# Nanobody swaps against a thioredoxin-like protein

Target, a thioredoxin-like protein: MSSEKIVFFDLPSKEPCVAWSLNPWKTRLLLNYKGLDYETKWIEYPDIKPTLQPHIEPNDTRWPYTIPAIKFPDGTWSQESRRIADLIEKRYPEPSAHLDSPYQSRIEEVVPRAFRPLMAIGLNQIPKRLLNPASVEYWMKDRTDIVGCDLAEHEAKNGGEAAFAAAAPALQEVTAMLKENPDGPFFSGKEVSYADFVWISTLYFFKRIGDDMYEGALNASGDRTVHEIILKAAEPWLKRGDR

Starting nanobody binder, numbered sequentially along the chain: EVQLVESGGGVVQPGGSLRLSCAASGFTLSNYIMYWYRQAAGIERELIASIYRTGGTDYVDSVKGRFTISRDNSENTMYLQMNSLRAEDTGLYYCAKDEDSLVLLFRRRLRDYLVWGQGTLVTVSS

The predicted pose of the binder on its target:
């Protein structure tokens, strides 16, 4: 069945429902940047597999069915944020998201090194602060299995200032990357690319988890101003997180 | 030195059962996520079962209800009990150990981050 709109599958938060998750925000920023006409379908974690499995081949990862996912007007379905980005760029080339930016591979290598230590806090706090009850149950089981112990215990041991200290080298690397082309707010200066959406999504994700996470990350970054500047520059594309 | 040695493969009729073993050495098996993969001729290895540090388990839909992953920590050995075997279960079965369980959070291709055994052959004759 064809539709006139893109259908974008995203993860909801508690009321007031606003997009929060890192990987879906990469796709949402791209959709907003290109001015595409889309509608959001909010999908709780336990509903991801039954919604996607009839239409999409599984990922070769821990989670065969994931958000973000997208249904194009021609009825084509896709999942996985980079695969979706490639398809969007091909189908709607203007304005270009410059998926071949030299910063793309660099930011994709660095973000996991920042993300990993901060998830000592995030894995325990996200279900408390952001998730509806059905997704809390799913999250607690799934992430406890990955971590191998209780999530509050994991945070008590590995969270706090130790987590920010462990993330600091990666955060400072992004600070340096943002300073390489100082004539604008983005990695390449004045020209935005998908690499910037990866970092903007990461910053916004921290902010959605809470001020403690966001302020802690910026304090550990070596120069908070370059991160505040890129996030400010992204405001036109961040405005639409609820629809 | 980390080693994984699979055993228990063989020839079985459809509807039959086999129990595979994966003996681990050089590490404590229960400190890691452990996996069973299978490889049919001409295709890539596919994940079929996982056992987490917590003892929790996961299965792909095609084996759920027929296969059971388990471990015996005193023997440092993981098992795969395979019941109601079908012709499409024929293949080389591998056990695998994770290197870093948190790599799963990054949605990376899991098989690229595993330590593998040599495999044991299961043939289900039709």
């Amino acid at each position: 069945m064809s539709s006139e709109k893109i259908v974008f599958f995203d993860l909801p938060s508690k009321e007031p429902c606003v997009a929060w998750s890192l990987n879906p925000w990469k796709t949402r920023l791209l959709l907003n940047y290109k001015g595409l006409d889309y509608e959001t379908k909010w999908i709780e974690y336990p509903d991801i597999k039954p919604t996607l499995q009839p239409h999409i081949e599984p990922n070769d990862t821990r989670w065969p069915y994931t958000i973000p996912a997208i249904k194009f007007p021609d009825g084509t379905w896709s999942q996985e944020s980079r695969r979706i980005a490639d398809l969007i760029e091909k189908r709607y080339p203007e304005p270009s998201a410059h998926l071949d930016s030299p910063y793309q591979s660099r930011i994709e290598e660095v973000v996991p090194r920042a993300f990993r230590p901060l998830m000592a806090i995030g894995l325990n706090q996200i279900p408390k602060r952001l998730l509806n009850p059905a997704s809390v149950e799913y999250w607690m089981k799934d992430r406890t299995d990955i971590v191998g112990c209780d999530l509050a215990e994991h945070e008590a041991k590995n969270g706090g200032e130790a987590a920010f200290a462990a993330a600091a080298p990666a955060l400072q690397e992004v600070t340096a990357m943002l300073k390489e082309n100082p004539d604008g707010p983005f990695f390449s200066g004045k020209e935005v690319s998908y690499a910037d959406f990866v970092w903007i999504s990461t910053l916004y994700f921290f902010k959605r988890i809470g001020d403690d996470m966001y302020e802690g990350a910026l304090n550990a970054s070596g120069d908070r101003t370059v991160h505040e500047i890129i996030l400010k520059a992204a405001e036109p594309w961040l405005k639409r997180g609820d629809r | 030195e980390v080693q994984l040695v699979e055993s228990g493969g063989g020839v079985v009729q459809p509807g039959g059962s086999l129990r595979l073993s994966c003996a681990a050495s050089g590490f404590t098996l229960s400190n890691y996520i452990m996996y069973w993969y299978r490889q049919a001729a001409g295709i890539e290895r596919e994940l079929i079962a996982s056992i987490y540090r917590t003892g929790g388990t996961d299965y792909v839909d095609s084996v759920k209800g027929r296969f059971t992953i388990s471990r015996d920590n005193s023997e440092n050995t993981m098992y795969l009990q395979m019941n109601s075997l079908r012709a499409e279960d024929t293949g080389l079965y591998y056990c695998a150990k994770d290197e870093d369980s948190l790599v799963l959070l990054f949605r990376r291709r899991l098989r690229d981050y595993l330590v593998w055994g040599q495999g044991t052959l299961v043939t289900v004759s039709s």

Nothing here is measured in a lab: both the structures and the effect of each swap are computed predictions.

## Mutant 1

Problem: The starting binder is the first template, meaning the best design so far. In its CDR3 loop, L102 rests on target R116, R107 lies against target W63 and T66 and hydrogen-bonds to the I67 backbone, and R108 grazes the surface. Do L102E, R107G and R108G disrupt association?

Solution: Yes, predicted association is disrupted, and the template stays. No reliable pose emerges. Lost packing or a floppier loop could be responsible, but no single swap can be blamed.

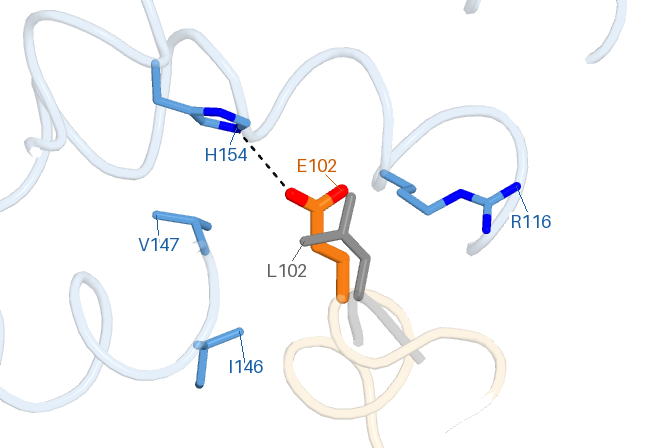
L102E is shown with target R116, I146, V147 and H154, with the old side chain gray, the new one orange and target residues blue. Each close-up shows one of several predicted models, with close polar atoms joined by dashes; the text follows the consensus of the predictions, so the two can differ.

## Mutant 2

Problem: Binder Y52, in CDR2, hydrogen-bonds to target R62 and packs against R62 and D145. Consider Y52N. Does it raise, lower or preserve binding?

Solution: It lowers predicted binding sharply, leaving the pose uncertain. Small, polar asparagine probably cannot replace the tyrosine's packing.

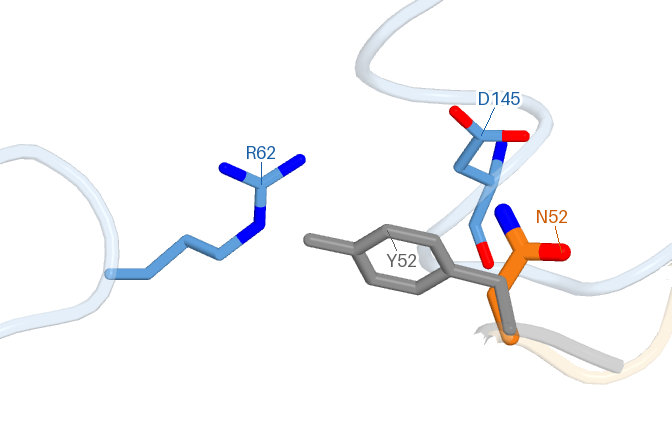
Y52N is laid onto the template's pose beside target R62 and D145.

## Mutant 3

Problem: Y52R replaces the same binder tyrosine beside target R62 and D145. In your opinion, does it push affinity up or down?

Solution: Far down, the prediction says, with no dependable placement. Arginine might pair with target D145, but repulsion from R62 may outweigh that.

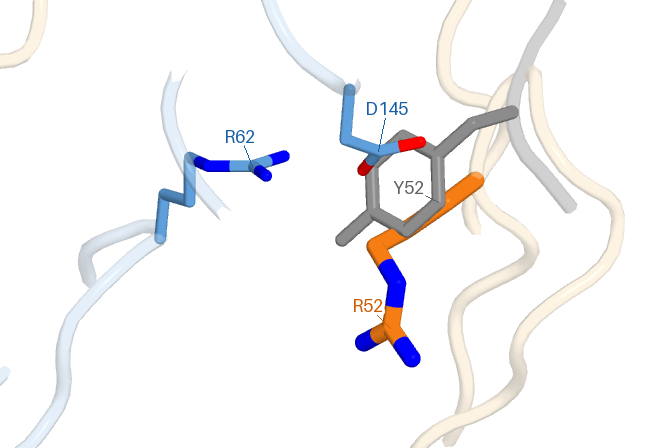
Y52R is shown with target R62 and D145.

## Mutant 4

Problem: Binder R108, in CDR3, only brushes target D60, T61, E108 and P112. Would R108Y make a stronger or a weaker candidate?

Solution: Weaker, by prediction, and without a settled pose. Such light contacts do not explain the loss, though a positive charge may suit the acidic neighbors.

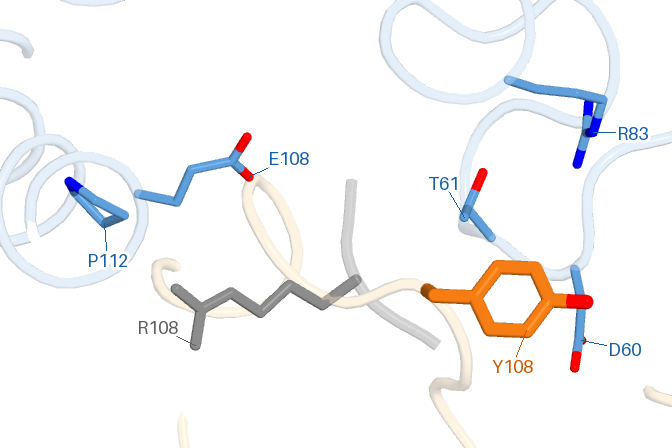
R108Y is overlaid on the template's pose with target D60, T61, R83, E108 and P112.

## Mutant 5

Problem: Binder G56, in CDR2, has no lasting contact with the target. Statement: G56S would impair recognition. True?

Solution: Not true; predicted recognition improves, and this mutant becomes the template. Serine hydrogen-bonds to target D145. The gain likely comes from placing a small hydroxyl donor within reach of that carboxylate.

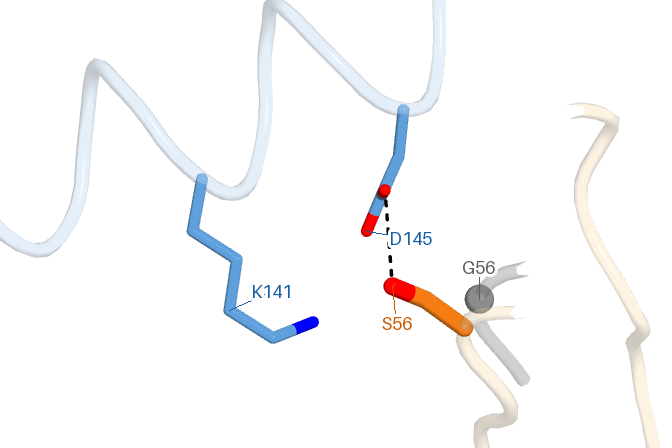
G56S is shown with target K141 and D145.

## Mutant 6

Problem: Binder R53, in CDR2, hydrogen-bonds to the backbone of target V147 and rests on G148. Does R53M disrupt association?

Solution: No, predicted association is essentially unaffected, and the template stays. Methionine still meets target G148, though the hydrogen bond goes and binder L105 leaves target I146. The arginine's charge therefore seems dispensable.

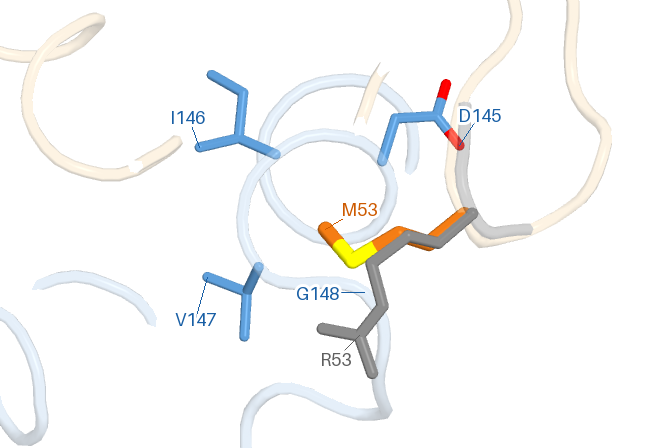
R53M appears beside target D145, I146, V147 and G148.

## Mutant 7

Problem: Binder I33, in CDR1, skims target D145 and I146. Binder R53 meets target V147 and G148, and D100, in CDR3, forms a salt bridge with target R116. Consider I33A, R53Y and D100N together. Do they raise, lower or preserve binding?

Solution: They lower predicted binding greatly. The pose shifts: A33 grazes target R62, Y53 spreads over target T144, D145, G148 and C149, and N100 has no stable partner. Binder Y52 loses its hydrogen bond to target R62, and framework D61 its bridge to target K49. These polar losses plausibly outweigh the new contacts.

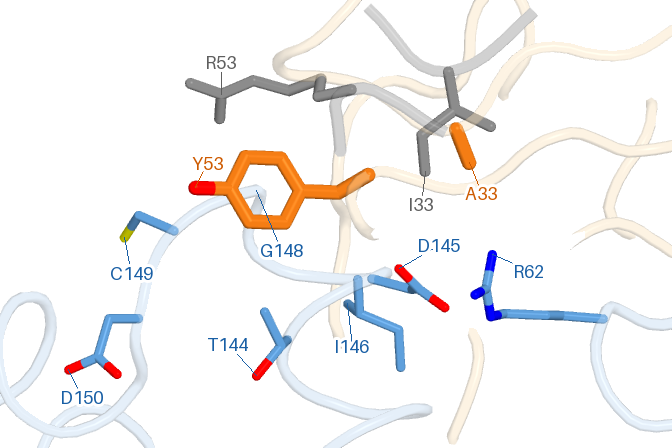
R53Y and I33A are shown with target R62, T144, D145, I146, G148 and C149.

## Mutant 8

Problem: Binder I33 skims target D145 and I146, D100 pairs with target R116, and L105, in CDR3, sits against target L123 and I146. Would you say I33L, D100Q and L105T push affinity up or down?

Solution: Down, as modelled. In a shifted pose, L33 packs against target R62 and I146, but Q100 and T105 hold nothing steadily, and binder F106 leaves target F115 and R116. Giving up both a salt bridge and hydrophobic packing is the likely cost.

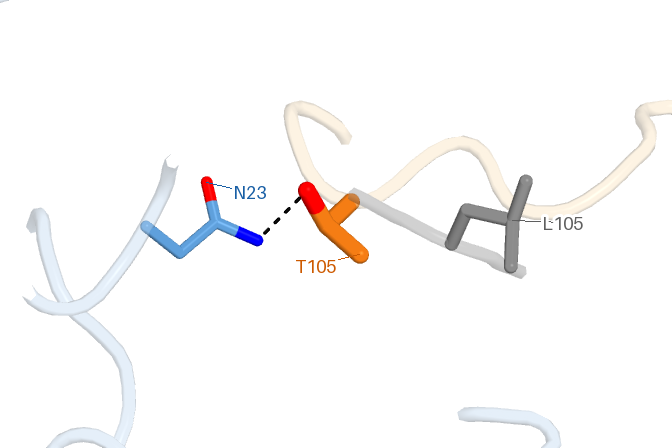
L105T appears near target N23, with the old binder laid onto the new pose.

## Mutant 9

Problem: Binder Y52 contacts target R62 and D145, while L105 contacts target L123 and I146. Would Y52D with L105W be a stronger or a weaker candidate?

Solution: Much weaker, the prediction suggests, and no trustworthy pose results. Aspartate may repel target D145, and tryptophan may be too bulky, but their effects cannot be separated.

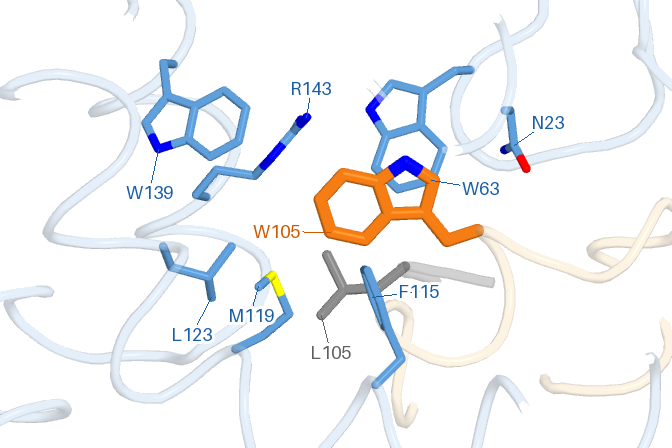
L105W is shown among target N23, W63, F115, M119, L123, W139 and R143.

## Mutant 10

Problem: In the template carrying S56, binder R108 still brushes target D60, T61, E108 and P112. Statement: R108Y would impair recognition here. True?

Solution: True, predicted recognition is impaired. Tyrosine only grazes target T61. Binder L105 trades target L123 and I146 for F115, and binder F106 trades target R116 for L22 and V111. The swap may act indirectly, by reseating CDR3.

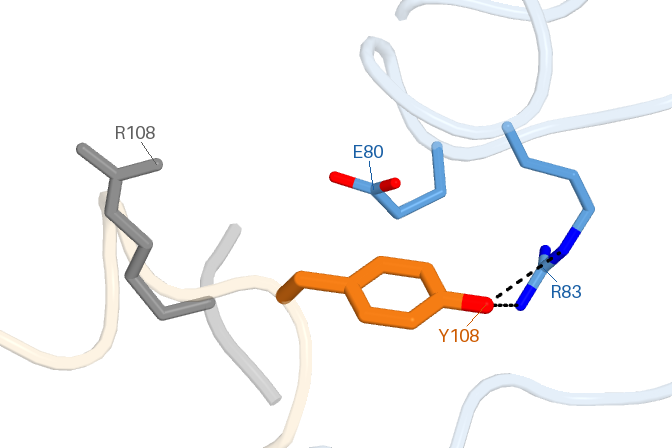
R108Y appears near target E80 and R83, with the old binder laid onto the new pose.

## Mutant 11

Problem: Binder Y52 still engages target R62 and D145. With binder S56 also holding that aspartate, does Y52N disrupt association?

Solution: Yes, predicted association is severely disrupted, and the binder cannot be placed reliably. The serine's hydrogen bond apparently cannot compensate.

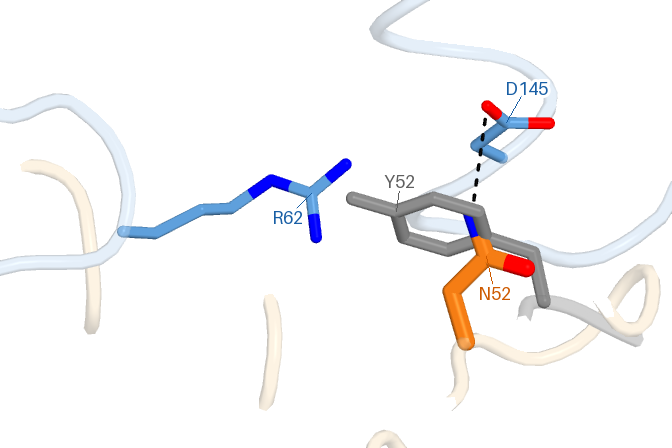
Y52N is shown with target R62 and D145.

## Mutant 12

Problem: Binder R53 meets target V147 and G148, R107 meets target W63, T66 and I67, and R111, in CDR3, forms a salt bridge with target D60. Consider R53Y, R107G and R111K. Do they raise, lower or preserve binding?

Solution: They lower computed binding by a wide margin. Lysine keeps the charge but changes its geometry, and glycine may loosen the loop. Without a credible pose, the cause stays open.

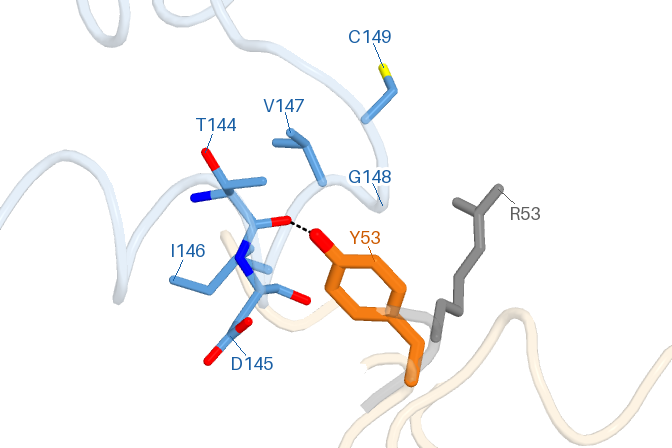
R53Y is shown along target T144 through C149.

## Mutant 13

Problem: Binder L105 touches target L123 and I146, F106 touches target P112, F115 and R116, and R107 touches target W63, T66 and I67. Do you expect L105V, F106L and R107Y to push affinity up or down?

Solution: Down, by prediction. V105 reaches target N23, W63 and F115, L106 meets target L22, V111, P112 and F115, and Y107 rests on target P112. However, binder S101 loses its hydrogen bond to the target I146 backbone, and the bond to target I67 also goes. The new contacts seemingly do not repay those losses.

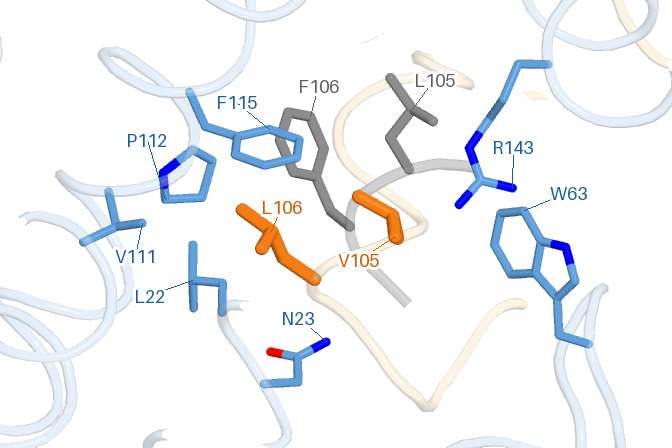
F106L and L105V appear with target L22, N23, W63, V111, P112, F115 and R143.

## Mutant 14

Problem: Binder R53 lies by target V147 and G148, and L105 by target L123 and I146. Would R53M with L105F be a stronger or a weaker candidate?

Solution: Neither; predicted binding seems equivalent, so the template stays. M53 covers target I146 through G148. F105 packs against target W63, F115 and R143, and its backbone hydrogen-bonds to target N23. These gains may be offset as binder F106 leaves target R116 and binder R109 loses its salt bridge to target D60.

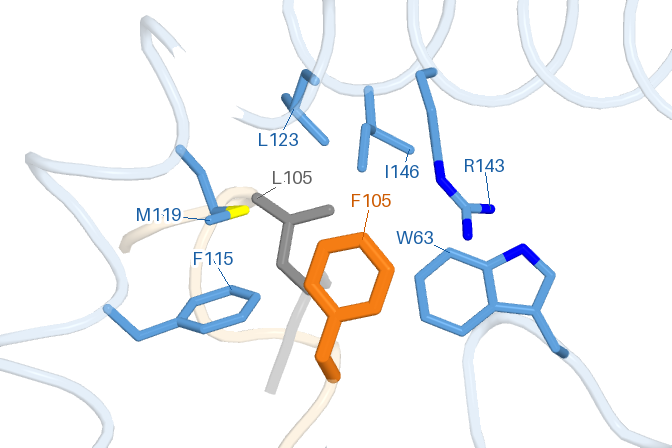
L105F is shown among target W63, F115, M119, L123, R143 and I146.

## Mutant 15

Problem: Binder R53 and S101, the latter in CDR3, hydrogen-bond to the target backbone at V147 and I146 respectively, while binder R108 makes only glancing contact. Statement: R53N, S101F and R108Y would impair recognition. True?

Solution: True, predicted recognition is badly impaired, with no clear pose. R108Y is already unfavorable alone. Replacing the serine's hydroxyl with a bulky ring may add to the damage, as may R53N.

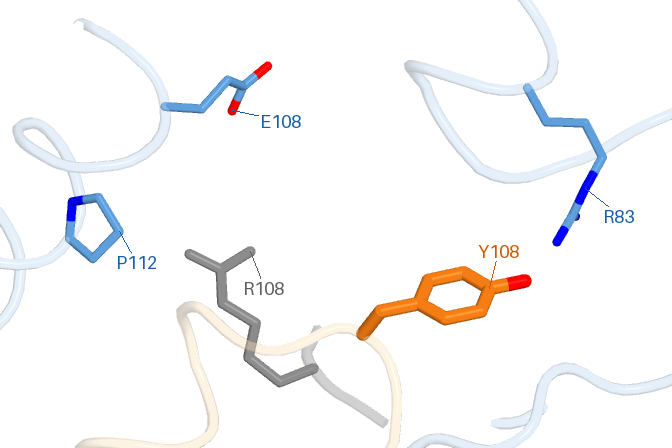
R108Y is laid onto the template's pose near target R83, E108 and P112.

## Mutant 16

Problem: Binder V103, in CDR3, just reaches target R116. Binder R53 contacts target V147 and G148, and L105 contacts target L123 and I146. Do R53M, V103L and L105F disrupt association?

Solution: No, predicted association is promoted, and all three swaps enter the template. M53 lies on target V147 and G148, L103 on target P112 and R116, and F105 on target W63, F115 and R143. Only V103L distinguishes this from mutant 14, so it earns the credit in this background. Leucine's extra reach probably turns a glancing touch into real packing.

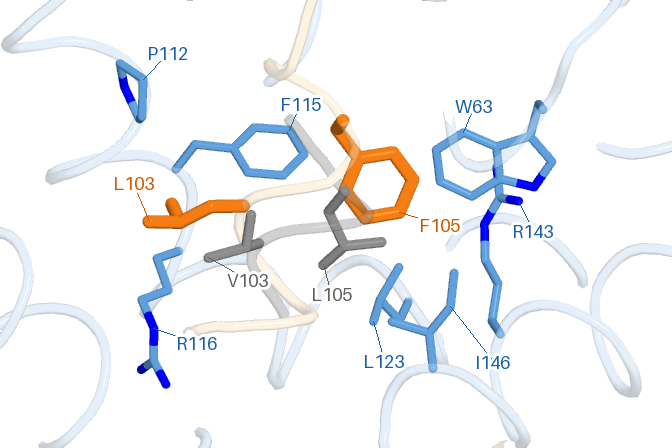
L105F and V103L appear with target W63, P112, F115, R116, L123, R143 and I146.

## Mutant 17

Problem: Binder Y52 still engages target R62 and D145, while R107 now only grazes target T61. In your view, do Y52T and R107V push affinity up or down?

Solution: Up, as computed, and both swaps are kept. T52 packs against target D145, and V107 grazes target T61. Binder I33 and M53 gain contact with target I146, although binder D58 loses its salt bridge to target R62. Compact, branched threonine may preserve packing that asparagine, aspartate and arginine cannot, while letting its neighbors settle closer. Neither swap is tested alone, however, and the template has changed since those mutants.

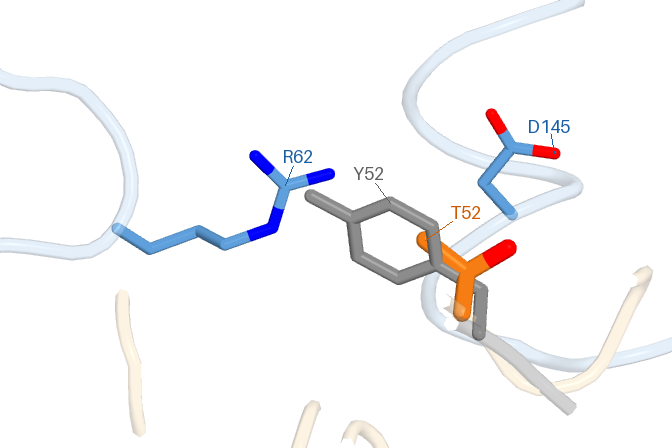
Y52T is shown with target R62 and D145.

## What this target wants from a binder

The best design is mutant 17, carrying Y52T, R53M, G56S, V103L, L105F and R107V. Its interface is confidently modelled and predicted to be far better than the starting one.

Final sequence: EVQLVESGGGVVQPGGSLRLSCAASGFTLSNYIMYWYRQAAGIERELIASITMTGSTDYVDSVKGRFTISRDNSENTMYLQMNSLRAEDTGLYYCAKDEDSLLLFFVRRLRDYLVWGQGTLVTVSS

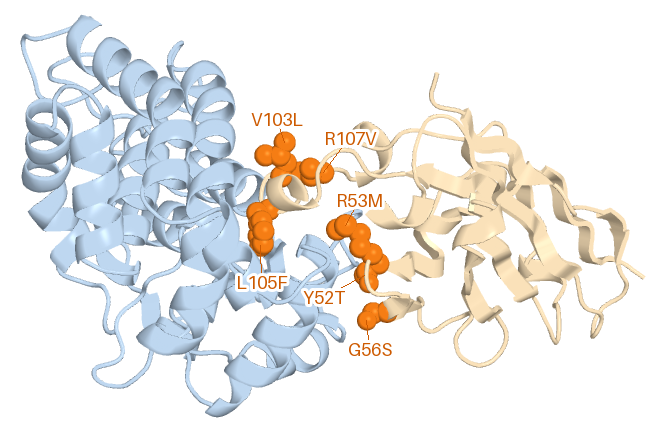
The whole final complex shows the target in pale blue and the binder in pale orange, with side chains that differ from the start as orange spheres.

Around target D145, the predictions favor small hydroxyl side chains in CDR2: T54 and S56 hydrogen-bond to it, and T52 packs against it. The adjoining target stretch, I146 to G148, takes nonpolar contact from binder I33 and M53 and a hydrogen bond to its backbone from binder S101.

In CDR3, they favor sizable hydrophobic residues. Binder L103 covers target P112 and R116, while L104, F105 and F106 together cover target W63, V111, P112 and F115. Leucine also appears adequate at binder position 105. Complementary charges complete the modelled interface, with binder D61, D100, R108 and R111 pairing with target K49, R116, E80 and D60 respectively.

The predictions disfavor asparagine or arginine at binder position 52 and tyrosine at 108. On the less certain evidence of combined swaps, they also argue against aspartate at 52, neutralizing D100, bulk at 101, smaller side chains at 105 and glycine at 107.